# Matching an antibody to an acidic surface with nonpolar patches

A surface that mixes carboxylates, exposed backbone and nonpolar side chains sets a binder a difficult problem. Covering nonpolar atoms releases water favorably, but any polar group buried along with them needs a new partner. Here the surface belongs to the bacterial molybdopterin-guanine dinucleotide biosynthesis protein A, and the binder is an antibody Fv.

Target sequence: MKCHNVDVIEVQLVKDYIVRLTFDDGTSGEVDISKIISFEGVFKPLNDREFFSKVTVNSDIGTITWENGADISPSYLREKIINQK

Starting design: VH: QITLKESGPTLVKPTQTLTLTCSFSGFSLSTSDVRVGWIRQPPGKALEWLALIYDSGKAKHTTSLKTRLTISKDTSKNQVVLTMTNMDPVDTATYYCARTGQDYGSYYYAFDIWGQGTTVTVSS VL: ELVLTQPPSVSAAPGQKVTISCSGSSSNLGYYIISWYQQLPGTAPKLLIYDDNKRPSGIPDRFSGSKSGTSATLGITGLQTGDEADYYCGTMPFGGSGWVFGGGTELTVL

The predicted pose of the binder on its target:
């Protein structure tokens, strides 16, 4: 990825810790969040699937977030979706 | 060794715009997930968070000052800039910049390194 | 919007233990990660505790953090006169609240 930023504009819970993401450049993909980050620290509540399921997009920061404010860089998410293939 | 340093005017007149710069040594803003915040502290008072700029360049500002604050970064200069309009004597404070950690699940959600602060007095 | 409340001051004698509380206005701090900062007189704040209860390198183990339900606690044992400082709790700017610091606690070692 060059220095160009991408924004996440849509998130859908697929199953367990898998979400489908849509980015502002029109691309989309699925990612298992439990495989790309460790559920420790600020992410520890994500072990609770009910808490995880409340994931939303925050348009002010251009990425997904949870109720406790945990978020994941949109560039990181994009990279992980690309590198899964 | 990683350091942050605030710079800018130490005296500003009421109604003027304050511009403060946070300069970084020992790491690059163009690398990954670092976020930078501005916090102020009026003399003898508590810390007050002002703004945070994300690695994406998106920003969040304290609600009470949102219309007066702009935070931006210049990765080519390794700097973050805070601008605050319409300064008033109550804005007299020490202004700090601070960064979050750089690794998910570590220091990422805490201000792990702070600048020494710069004191700004707003007086006629 | 989350508000973090701390006692304005605490005091104890050298060698004793003190605790500093940080209470959330929301009923559940369990989802928020609390950090603690020490501000010695005339200096910038310094990270003391992150992830509720972890110490950065260089912070002695007589500083500890804990969190339960609606509150977090900073514990300091073996108090030294050099521990006289202001102590702040804080949490990340999430969920629309933005970054939040407690009002600070002045520790006096008598």
């Amino acid at each position: 990825m060059k220095c160009h930023n991408v924004d996440v504009i849509e998130v859908q819970l697929v199953k367990d810790y898998i979400v489908r993401l849509t980015f502002d450049d029109g691309t989309s993909g699925e990612v298992d969040i439990s495989k790309i980050i460790s559920f420790e620290g600020v992410f520890k509540p994500l072990n609770d699937r009910e808490f995880f399921s409340k994931v939303t997009v925050n348009s002010d920061i251009g990425t997904i977030t949870w109720e406790n404010g945990a978020d994941i860089s949109p560039s990181y998410l994009r990279e992980k979706i690309i590198n899964q293939k | 060794q990683i350091t942050l340093k605030e710079s800018g005017p130490t005296l500003v007149k009421p109604t003027q715009t304050l511009t403060l710069t946070c300069s970084f040594s020992g790491f690059s803003l163009s690398t990954s997930d670092v976020r930078v915040g501005w916090i102020r502290q009026p003399p003898g008072k508590a810390l007050e968070w002002l703004a945070l700029i994300y690695d994406s360049g998106k920003a969040k500002h304290t609600t009470s000052l949102k219309t007066r604050l702009t935070i931006s970064k210049d990765t080519s200069k390794n700097q973050v800039v805070l601008t605050m309009t319409n300064m008033d004597p109550v804005d007299t404070a020490t202004y700090y910049c601070a960064r979050t950690g750089q690794d998910y699940g570590s220091y990422y959600y805490a201000f792990d390194i702070w600048g020494q602060g710069t004191t700004v007095t707003v007086s006629s | 919007e989350l508000v973090l409340t701390q006692p304005p001051s605490v005091s104890a004698a050298p060698g004793q233990k003190v605790t500093i509380s940080c209470s959330g206005s929301s009923s559940n701090l369990g989802y928020y990660i609390i950090s603690w900062y020490q501000q010695l007189p005339g200096t910038a704040p310094k990270l003391l505790i992150y992830d509720d209860n972890k110490r950065p390198s260089g912070i002695p183990d007589r500083f500890s953090g804990s969190k339960s339900g609606t509150s977090a606690t900073l514990g300091i044992t073996g108090l030294q006169t050099g521990d006289e400082a202001d102590y702040y709790c804080g949490t990340m700017p999430f969920g629309g609240s933005g970054w939040v610091f407690g009002g600070g606690t002045e520790l006096t070692v008598l």

All structures are computed, and each change in binding reflects how a model rates that variant's interface, with nothing measured. Binder residues are marked HC (heavy chain) or LC (light chain), and unmarked residues are the target's. Numbering is sequential along each chain.

At the start, the heavy chain meets the target's D7, I61 and the stretch around D71, while the light chain lies against V42, P45, F51 and N68. Each step is compared with the parent sequence, meaning the best design so far.

## The heavy chain around D71 and I61

Step 1 combines HC R35→H and HC D55→I. In CDR-H1, HC R35 forms a salt bridge with D71, and in CDR-H2, HC D55 hydrogen-bonds to S73. According to the prediction, the pair makes the binder far worse at holding the target, so the parent sequence stays. The variant cannot be placed reliably, leaving its contacts unknown. A shorter, mostly neutral histidine is probably a poor partner for D71, and an isoleucine side chain cannot hydrogen-bond, but the two effects cannot be separated.

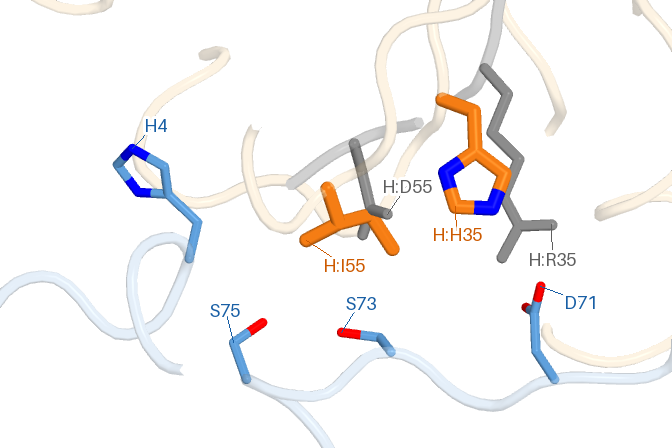
HC R35→H and HC D55→I near target D71 and S73, with old side chains gray, new ones orange and target residues blue. Throughout, dashed lines are the polar contacts of just the one model drawn; only those that persist from model to model count as bonds in the text.

Step 2 pairs HC Y54→G with HC Y109→L. The first tyrosine rests on I61, while the second, in CDR-H3, covers V42 and hydrogen-bonds to the backbone of D71. The double substitution compromises predicted affinity and is set aside. No dependable model of the complex emerges. Losing either ring could plausibly leave part of the surface poorly covered.

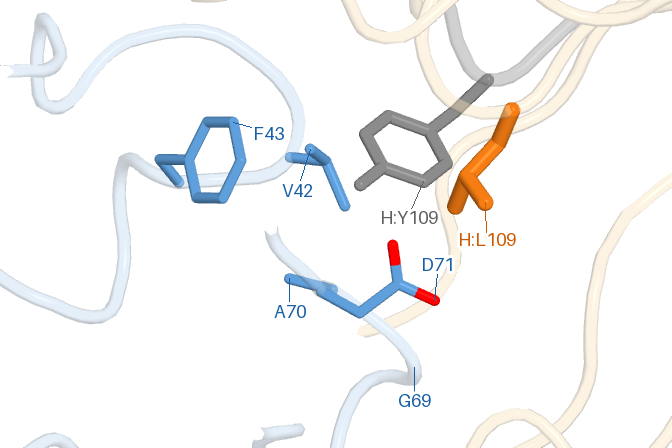
HC Y109→L with target V42, F43, A70 and D71.

## CDR-L1 at the helical patch

Step 3 makes LC Y31→V. The tyrosine lies against the helical residues P45 and F51 and has a backbone hydrogen bond with N68. As far as predicted binding goes, the substitution is neutral, and the parent sequence is retained. Valine touches only N68, and across the interface HC Y104 loses contact with Y76. The ring's packing on the helical patch thus seems dispensable in this setting.

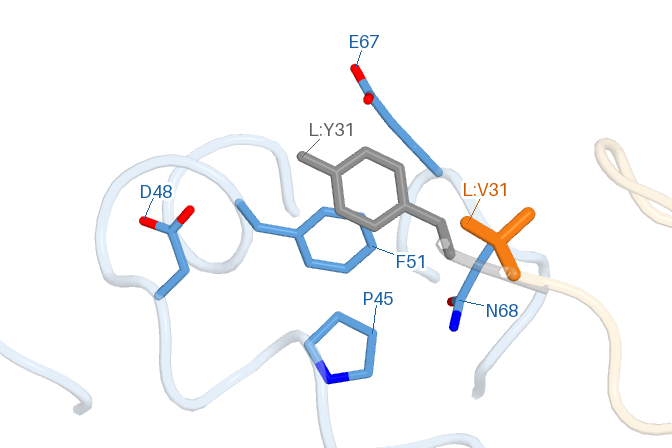
LC Y31→V with target P45, D48, F51 and N68.

## CDR-H2 between D7 and S73

Step 4 makes HC K58→L, replacing a lysine that forms a salt bridge with D7 and leans on I61. It would seem from the model that this leaves affinity lower, so lysine stays. The variant's position on the target is uncertain. Lysine probably suits this spot because it offers both a hydrocarbon stem for I61 and a charged tip for D7, whereas leucine offers only hydrocarbon.

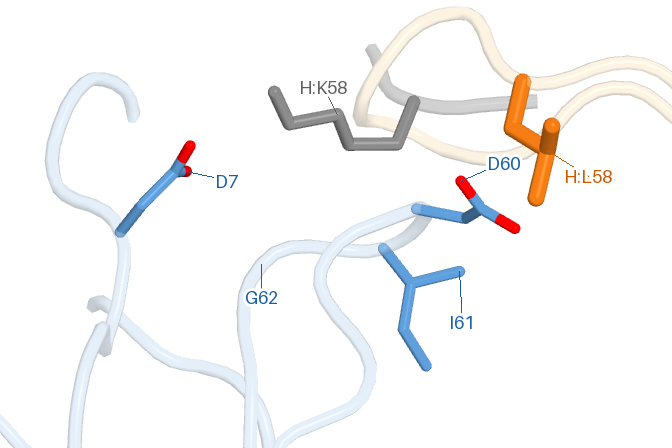
HC K58→L with target D7, D60 and I61.

Step 5 joins HC D55→I to HC S56→R. The aspartate bonds to S73, and the serine only grazes N5 and I61. The prediction has the binder holding the target less well, and neither substitution is kept. With no trustworthy arrangement to inspect, the cause could be the branched isoleucine, the bulky arginine or both.

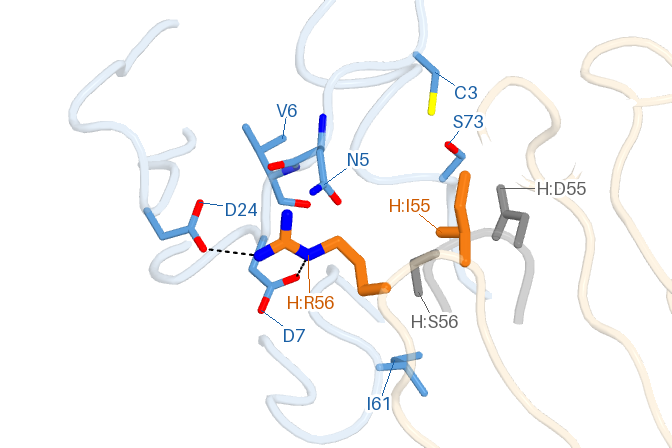
HC D55→I and HC S56→R with target N5, D7, I61 and S73.

Step 6 changes the partner of S73 alone, through HC D55→H. This substitution compromises computed affinity and is dropped. Again the model settles on no reliable complex. One possibility is that a rigid imidazole ring fits poorly where the small aspartate sits.

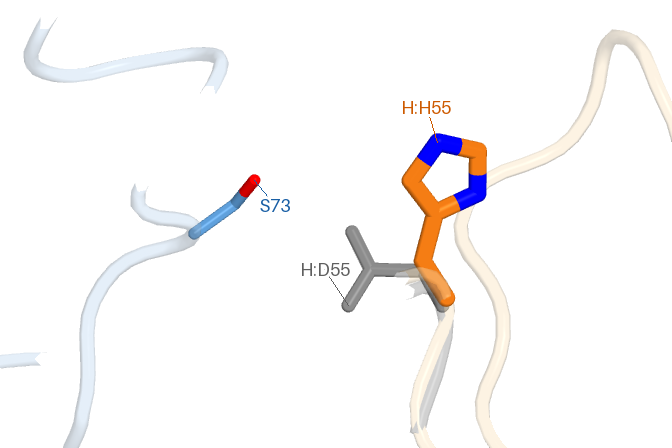
HC D55→H near target S73, with the variant laid onto the pose of the parent sequence.

## CDR-L1 over V42

Step 7 makes LC I33→Q, where isoleucine covers the loop residues G41 and V42. For modelled binding the change is neutral, and it is not carried forward. Glutamine keeps the contact with V42, though not with G41. Its methylene groups can presumably stand in for much of the isoleucine surface.

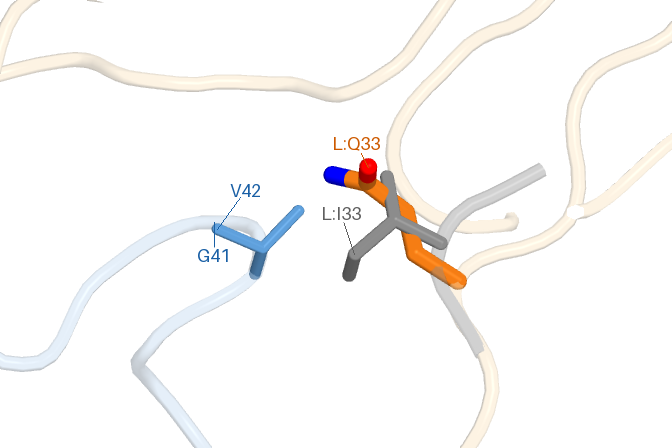
LC I33→Q with target G41 and V42.

## The heavy chain along D71 to Y76

Step 8 makes HC D55→Q, again replacing the aspartate that bonds to S73. Predicted affinity appears to stay about where it was, and so the parent sequence stands. Glutamine loses that bond and only brushes N5 and S75. Neither the bond nor the negative charge therefore seems essential, which suggests that histidine's difficulty in step 6 lies in its shape.

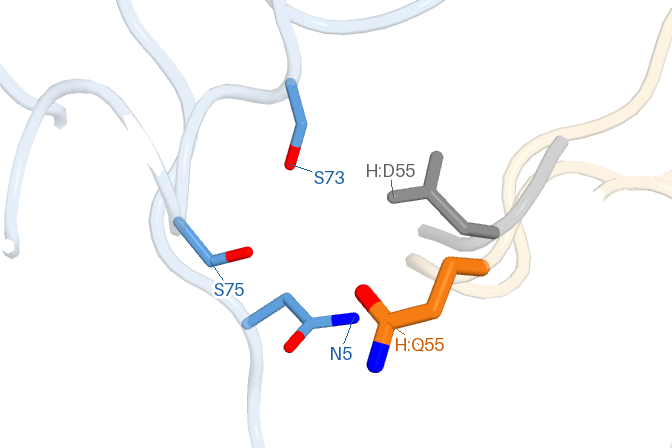
HC D55→Q with target N5, S73 and S75.

Step 9 makes HC Y104→H in CDR-H3. The tyrosine nestles against F43, I72 and Y76 and hydrogen-bonds to the backbone of S73. According to the prediction, the binder is about as good at holding the target as before, and tyrosine remains. Histidine makes no lasting contact, while HC Y109 gains one with A70. That gain may compensate, or the tyrosine may contribute less than its many neighbors suggest.

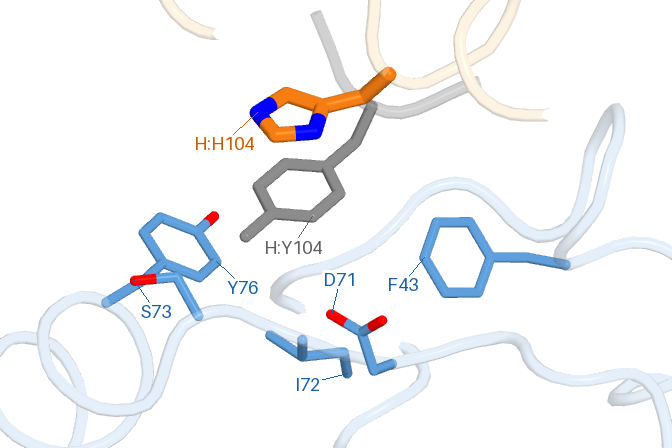
HC Y104→H with target F43, I72, S73 and Y76.

Step 10 combines HC R35→Y with HC G105→Y. The arginine pairs with D71, and the CDR-H3 glycine has no stable contact with the target. Together the substitutions compromise predicted affinity, and the pair is rejected. The binding geometry is unresolved. As in step 1, removing the positive partner of D71 is a plausible cause, although neither step isolates it.

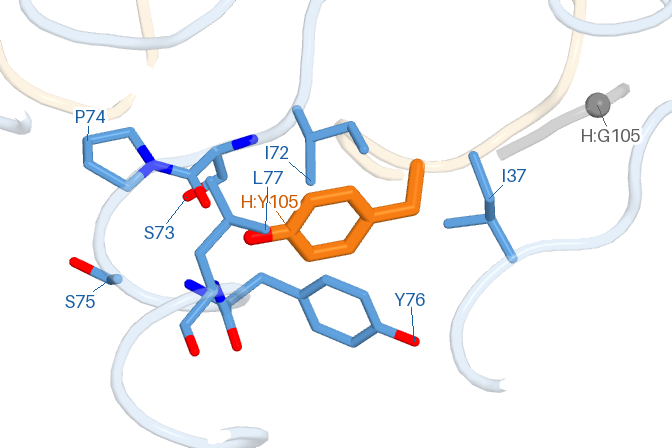
HC G105→Y near target I37, I72 and Y76, with the variant laid onto the pose of the parent sequence.

## The light chain at E67 and N68

Step 11 makes LC F94→N in CDR-L3, where phenylalanine lies against N68 and G69. As far as predicted binding goes, this is beneficial, and the variant becomes the parent sequence. The new residue forms a hydrogen bond with E67, backbone to backbone, and HC Y109 picks up A70. Because that bond does not use the side chain, the likely explanation is that a smaller, polar residue lets the two loops settle together.

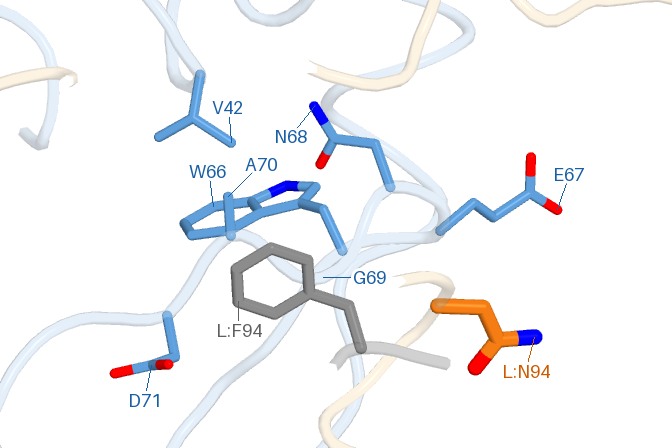
LC F94→N with target E67, N68, G69 and A70.

Step 12 pairs LC Y31→F with LC Y32→D. The first tyrosine touches P45 and F51 and has a backbone bond with N68, and the second rests on N68. The model would seem to put affinity lower, so both tyrosines stay. Phenylalanine touches F51 and N68, aspartate finds no steady partner, and a new salt bridge from HC D33 to K2 does not make up the difference. Since LC position 31 tolerates valine in step 3, suspicion falls on the aspartate, which trades packing for a negative charge near E67, but it is not tested alone.

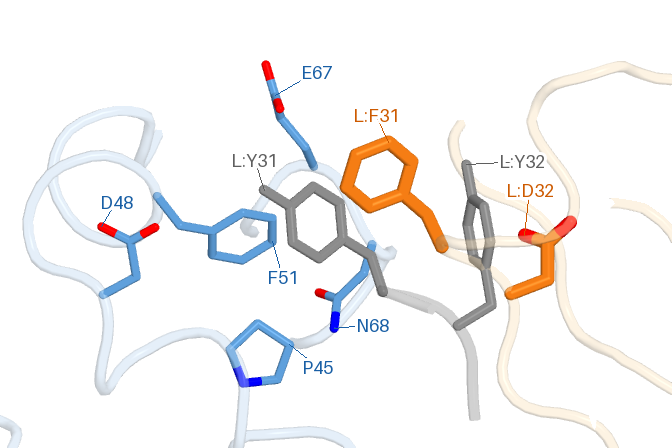
LC Y31→F and LC Y32→D with target P45, F51, E67 and N68.

## The stretch from N58 to I61

Step 13 combines HC K60→R and LC G95→Q. The CDR-H2 lysine forms a salt bridge with D60 and touches I61, while the CDR-L3 glycine has a backbone hydrogen bond to N58. By the prediction, the binder now holds the target better, and both substitutions enter the parent sequence. Arginine keeps the I61 contact without the salt bridge, glutamine has no persistent contact, and HC Y109 gains a hydrogen bond to D71. The local contacts do not explain the improvement, which may be indirect and cannot be assigned to either substitution.

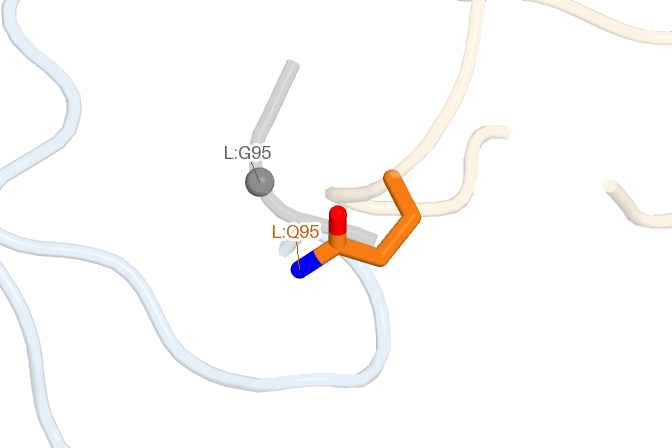
LC G95→Q, with the old binder laid onto the new pose and no target residue near enough to draw.

Step 14 makes HC Y54→F, removing only the hydroxyl from a ring that rests on I61. The substitution severely compromises predicted affinity and is discarded. Phenylalanine still rests on I61, so the contacts do not account for the loss. The hydroxyl may support a polar network or the shape of the loop, but that is conjecture.

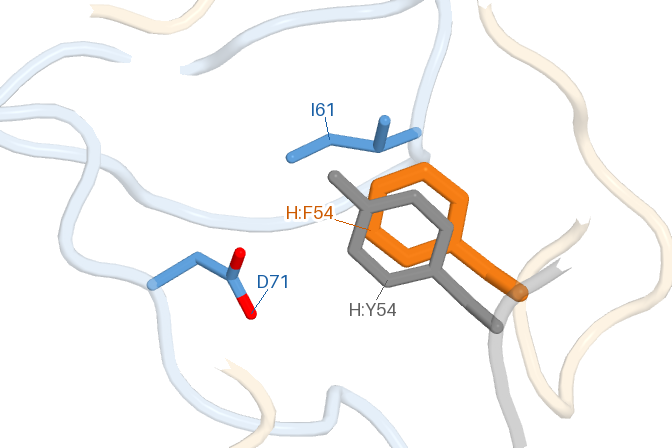
HC Y54→F with target I61 and D71.

## The light chain across V42 and N68

Step 15 makes LC I33→K, where isoleucine now touches V42. For computed binding this is strongly detrimental, and isoleucine stays. Lysine reaches both G41 and V42, and LC D51 also comes against G41, so added contact is no guarantee of improvement. Given that neutral glutamine is tolerated in step 7, the likely cost is stripping water from a charge beside a nonpolar patch.

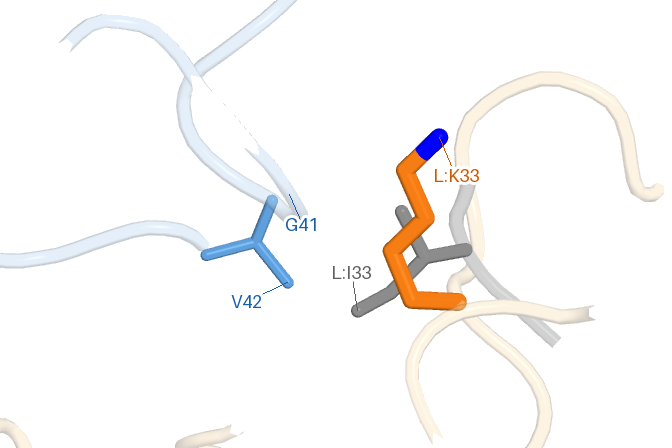
LC I33→K with target G41 and V42.

Step 16 joins LC Y32→L to LC D51→N. The tyrosine lies on N68, and the CDR-L2 aspartate skims G41 and V42. It would seem that the pair leaves predicted affinity lower, and it is not adopted. Both new residues keep the same neighbors, so the contacts offer no clear reason. A flat ring may suit the N68 amide better than leucine does, in line with step 12, though the lost charge could also matter.

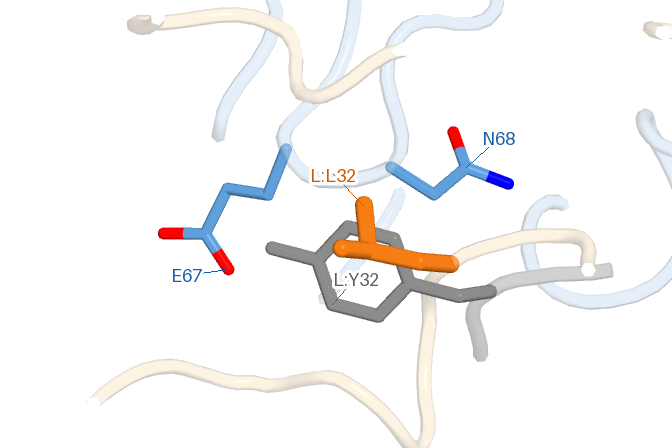
LC Y32→L with target E67 and N68.

## CDR-H2 and CDR-H3

Step 17 makes HC R60→G, deleting a side chain that lies against I61. According to the prediction, the binder becomes worse at holding the target, so arginine is kept. Glycine makes no stable contact, although the framework residue HC K66 gains a salt bridge with D60. Lost cover over I61 and a more flexible backbone are both plausible costs.

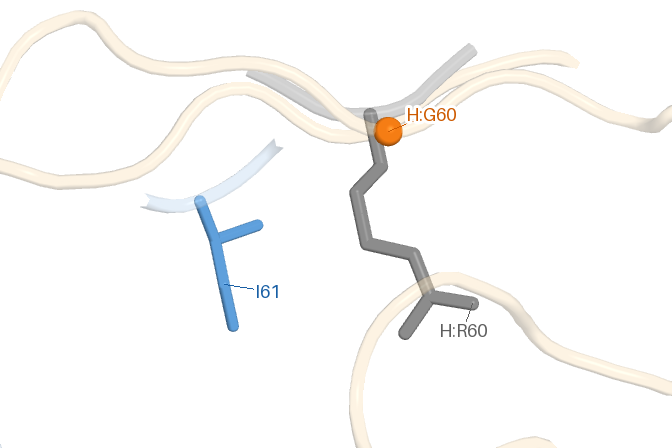
HC R60→G with target I61.

Step 18 makes HC G105→Y alone, at a glycine with no steady partner on the target. The substitution greatly boosts predicted affinity and joins the parent sequence. Tyrosine lies against S38 and F43, hydrogen-bonds to the backbone of S38, and forms a backbone-to-backbone bond with V42. Elsewhere, LC Y32 gains contact with E67, and HC Y109 loses the D71 bond acquired in step 13. The gain probably comes from covering nonpolar surface while satisfying exposed backbone. The same substitution is part of the losing pair in step 10, where its benefit may be masked by HC R35→Y or may await the later changes to the parent sequence.

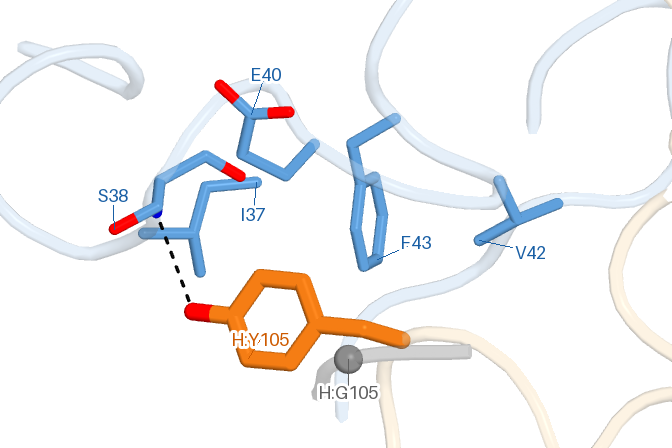
HC G105→Y with target S38, V42 and F43.

## The whole interface

The best design overall carries HC K60→R, HC G105→Y, LC F94→N and LC G95→Q. It is predicted to bind far better than the start, and its interface is modelled with confidence.

Final design: VH: QITLKESGPTLVKPTQTLTLTCSFSGFSLSTSDVRVGWIRQPPGKALEWLALIYDSGKARHTTSLKTRLTISKDTSKNQVVLTMTNMDPVDTATYYCARTGQDYYSYYYAFDIWGQGTTVTVSS VL: ELVLTQPPSVSAAPGQKVTISCSGSSSNLGYYIISWYQQLPGTAPKLLIYDDNKRPSGIPDRFSGSKSGTSATLGITGLQTGDEADYYCGTMPNQGSGWVFGGGTELTVL

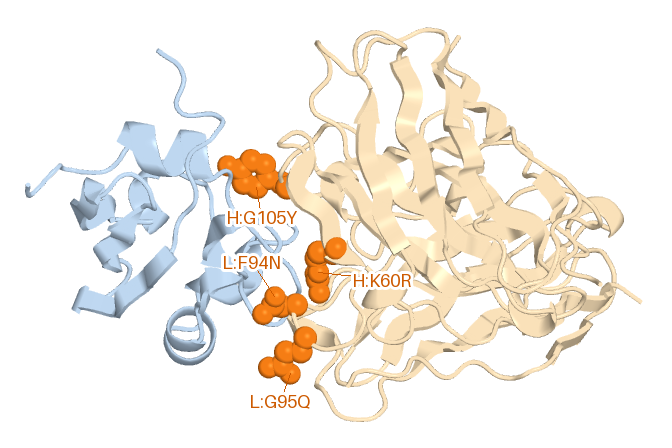
The final complex, with the target pale blue, the binder pale orange and the side chains that differ from the start as orange spheres.

The predictions favor positive side chains placed directly against the target's carboxylates. In the final complex, HC R35 meets D71, HC K58 meets D7 and HC K66 meets D60, although only HC K58 is tested alone. Around I61, they favor a long side chain such as arginine at HC position 60, and tyrosine, hydroxyl included, at HC position 54.

Near V42 and F43, the preference is for uncharged packing, supplied by HC Y105, HC Y109 and LC I33, with the clearest gain coming from HC Y105. Along E67 and N68, the predictions favor the small, polar LC N94, which in the final complex also bonds to N58 and touches T65, and probably the ring of LC Y32. There is more latitude at LC position 31 and HC positions 55 and 104, which accept valine, glutamine and histidine respectively in the starting design.

The predictions argue most strongly against lysine at LC position 33 and phenylalanine at HC position 54. They also disfavor histidine at HC position 55, leucine at HC position 58, glycine at HC position 60 and, less certainly, giving up HC R35. Acidic as this surface is, the favored binder puts positive charge where a carboxylate can answer it and covers the rest with neutral side chains, many of which can both pack and hydrogen-bond.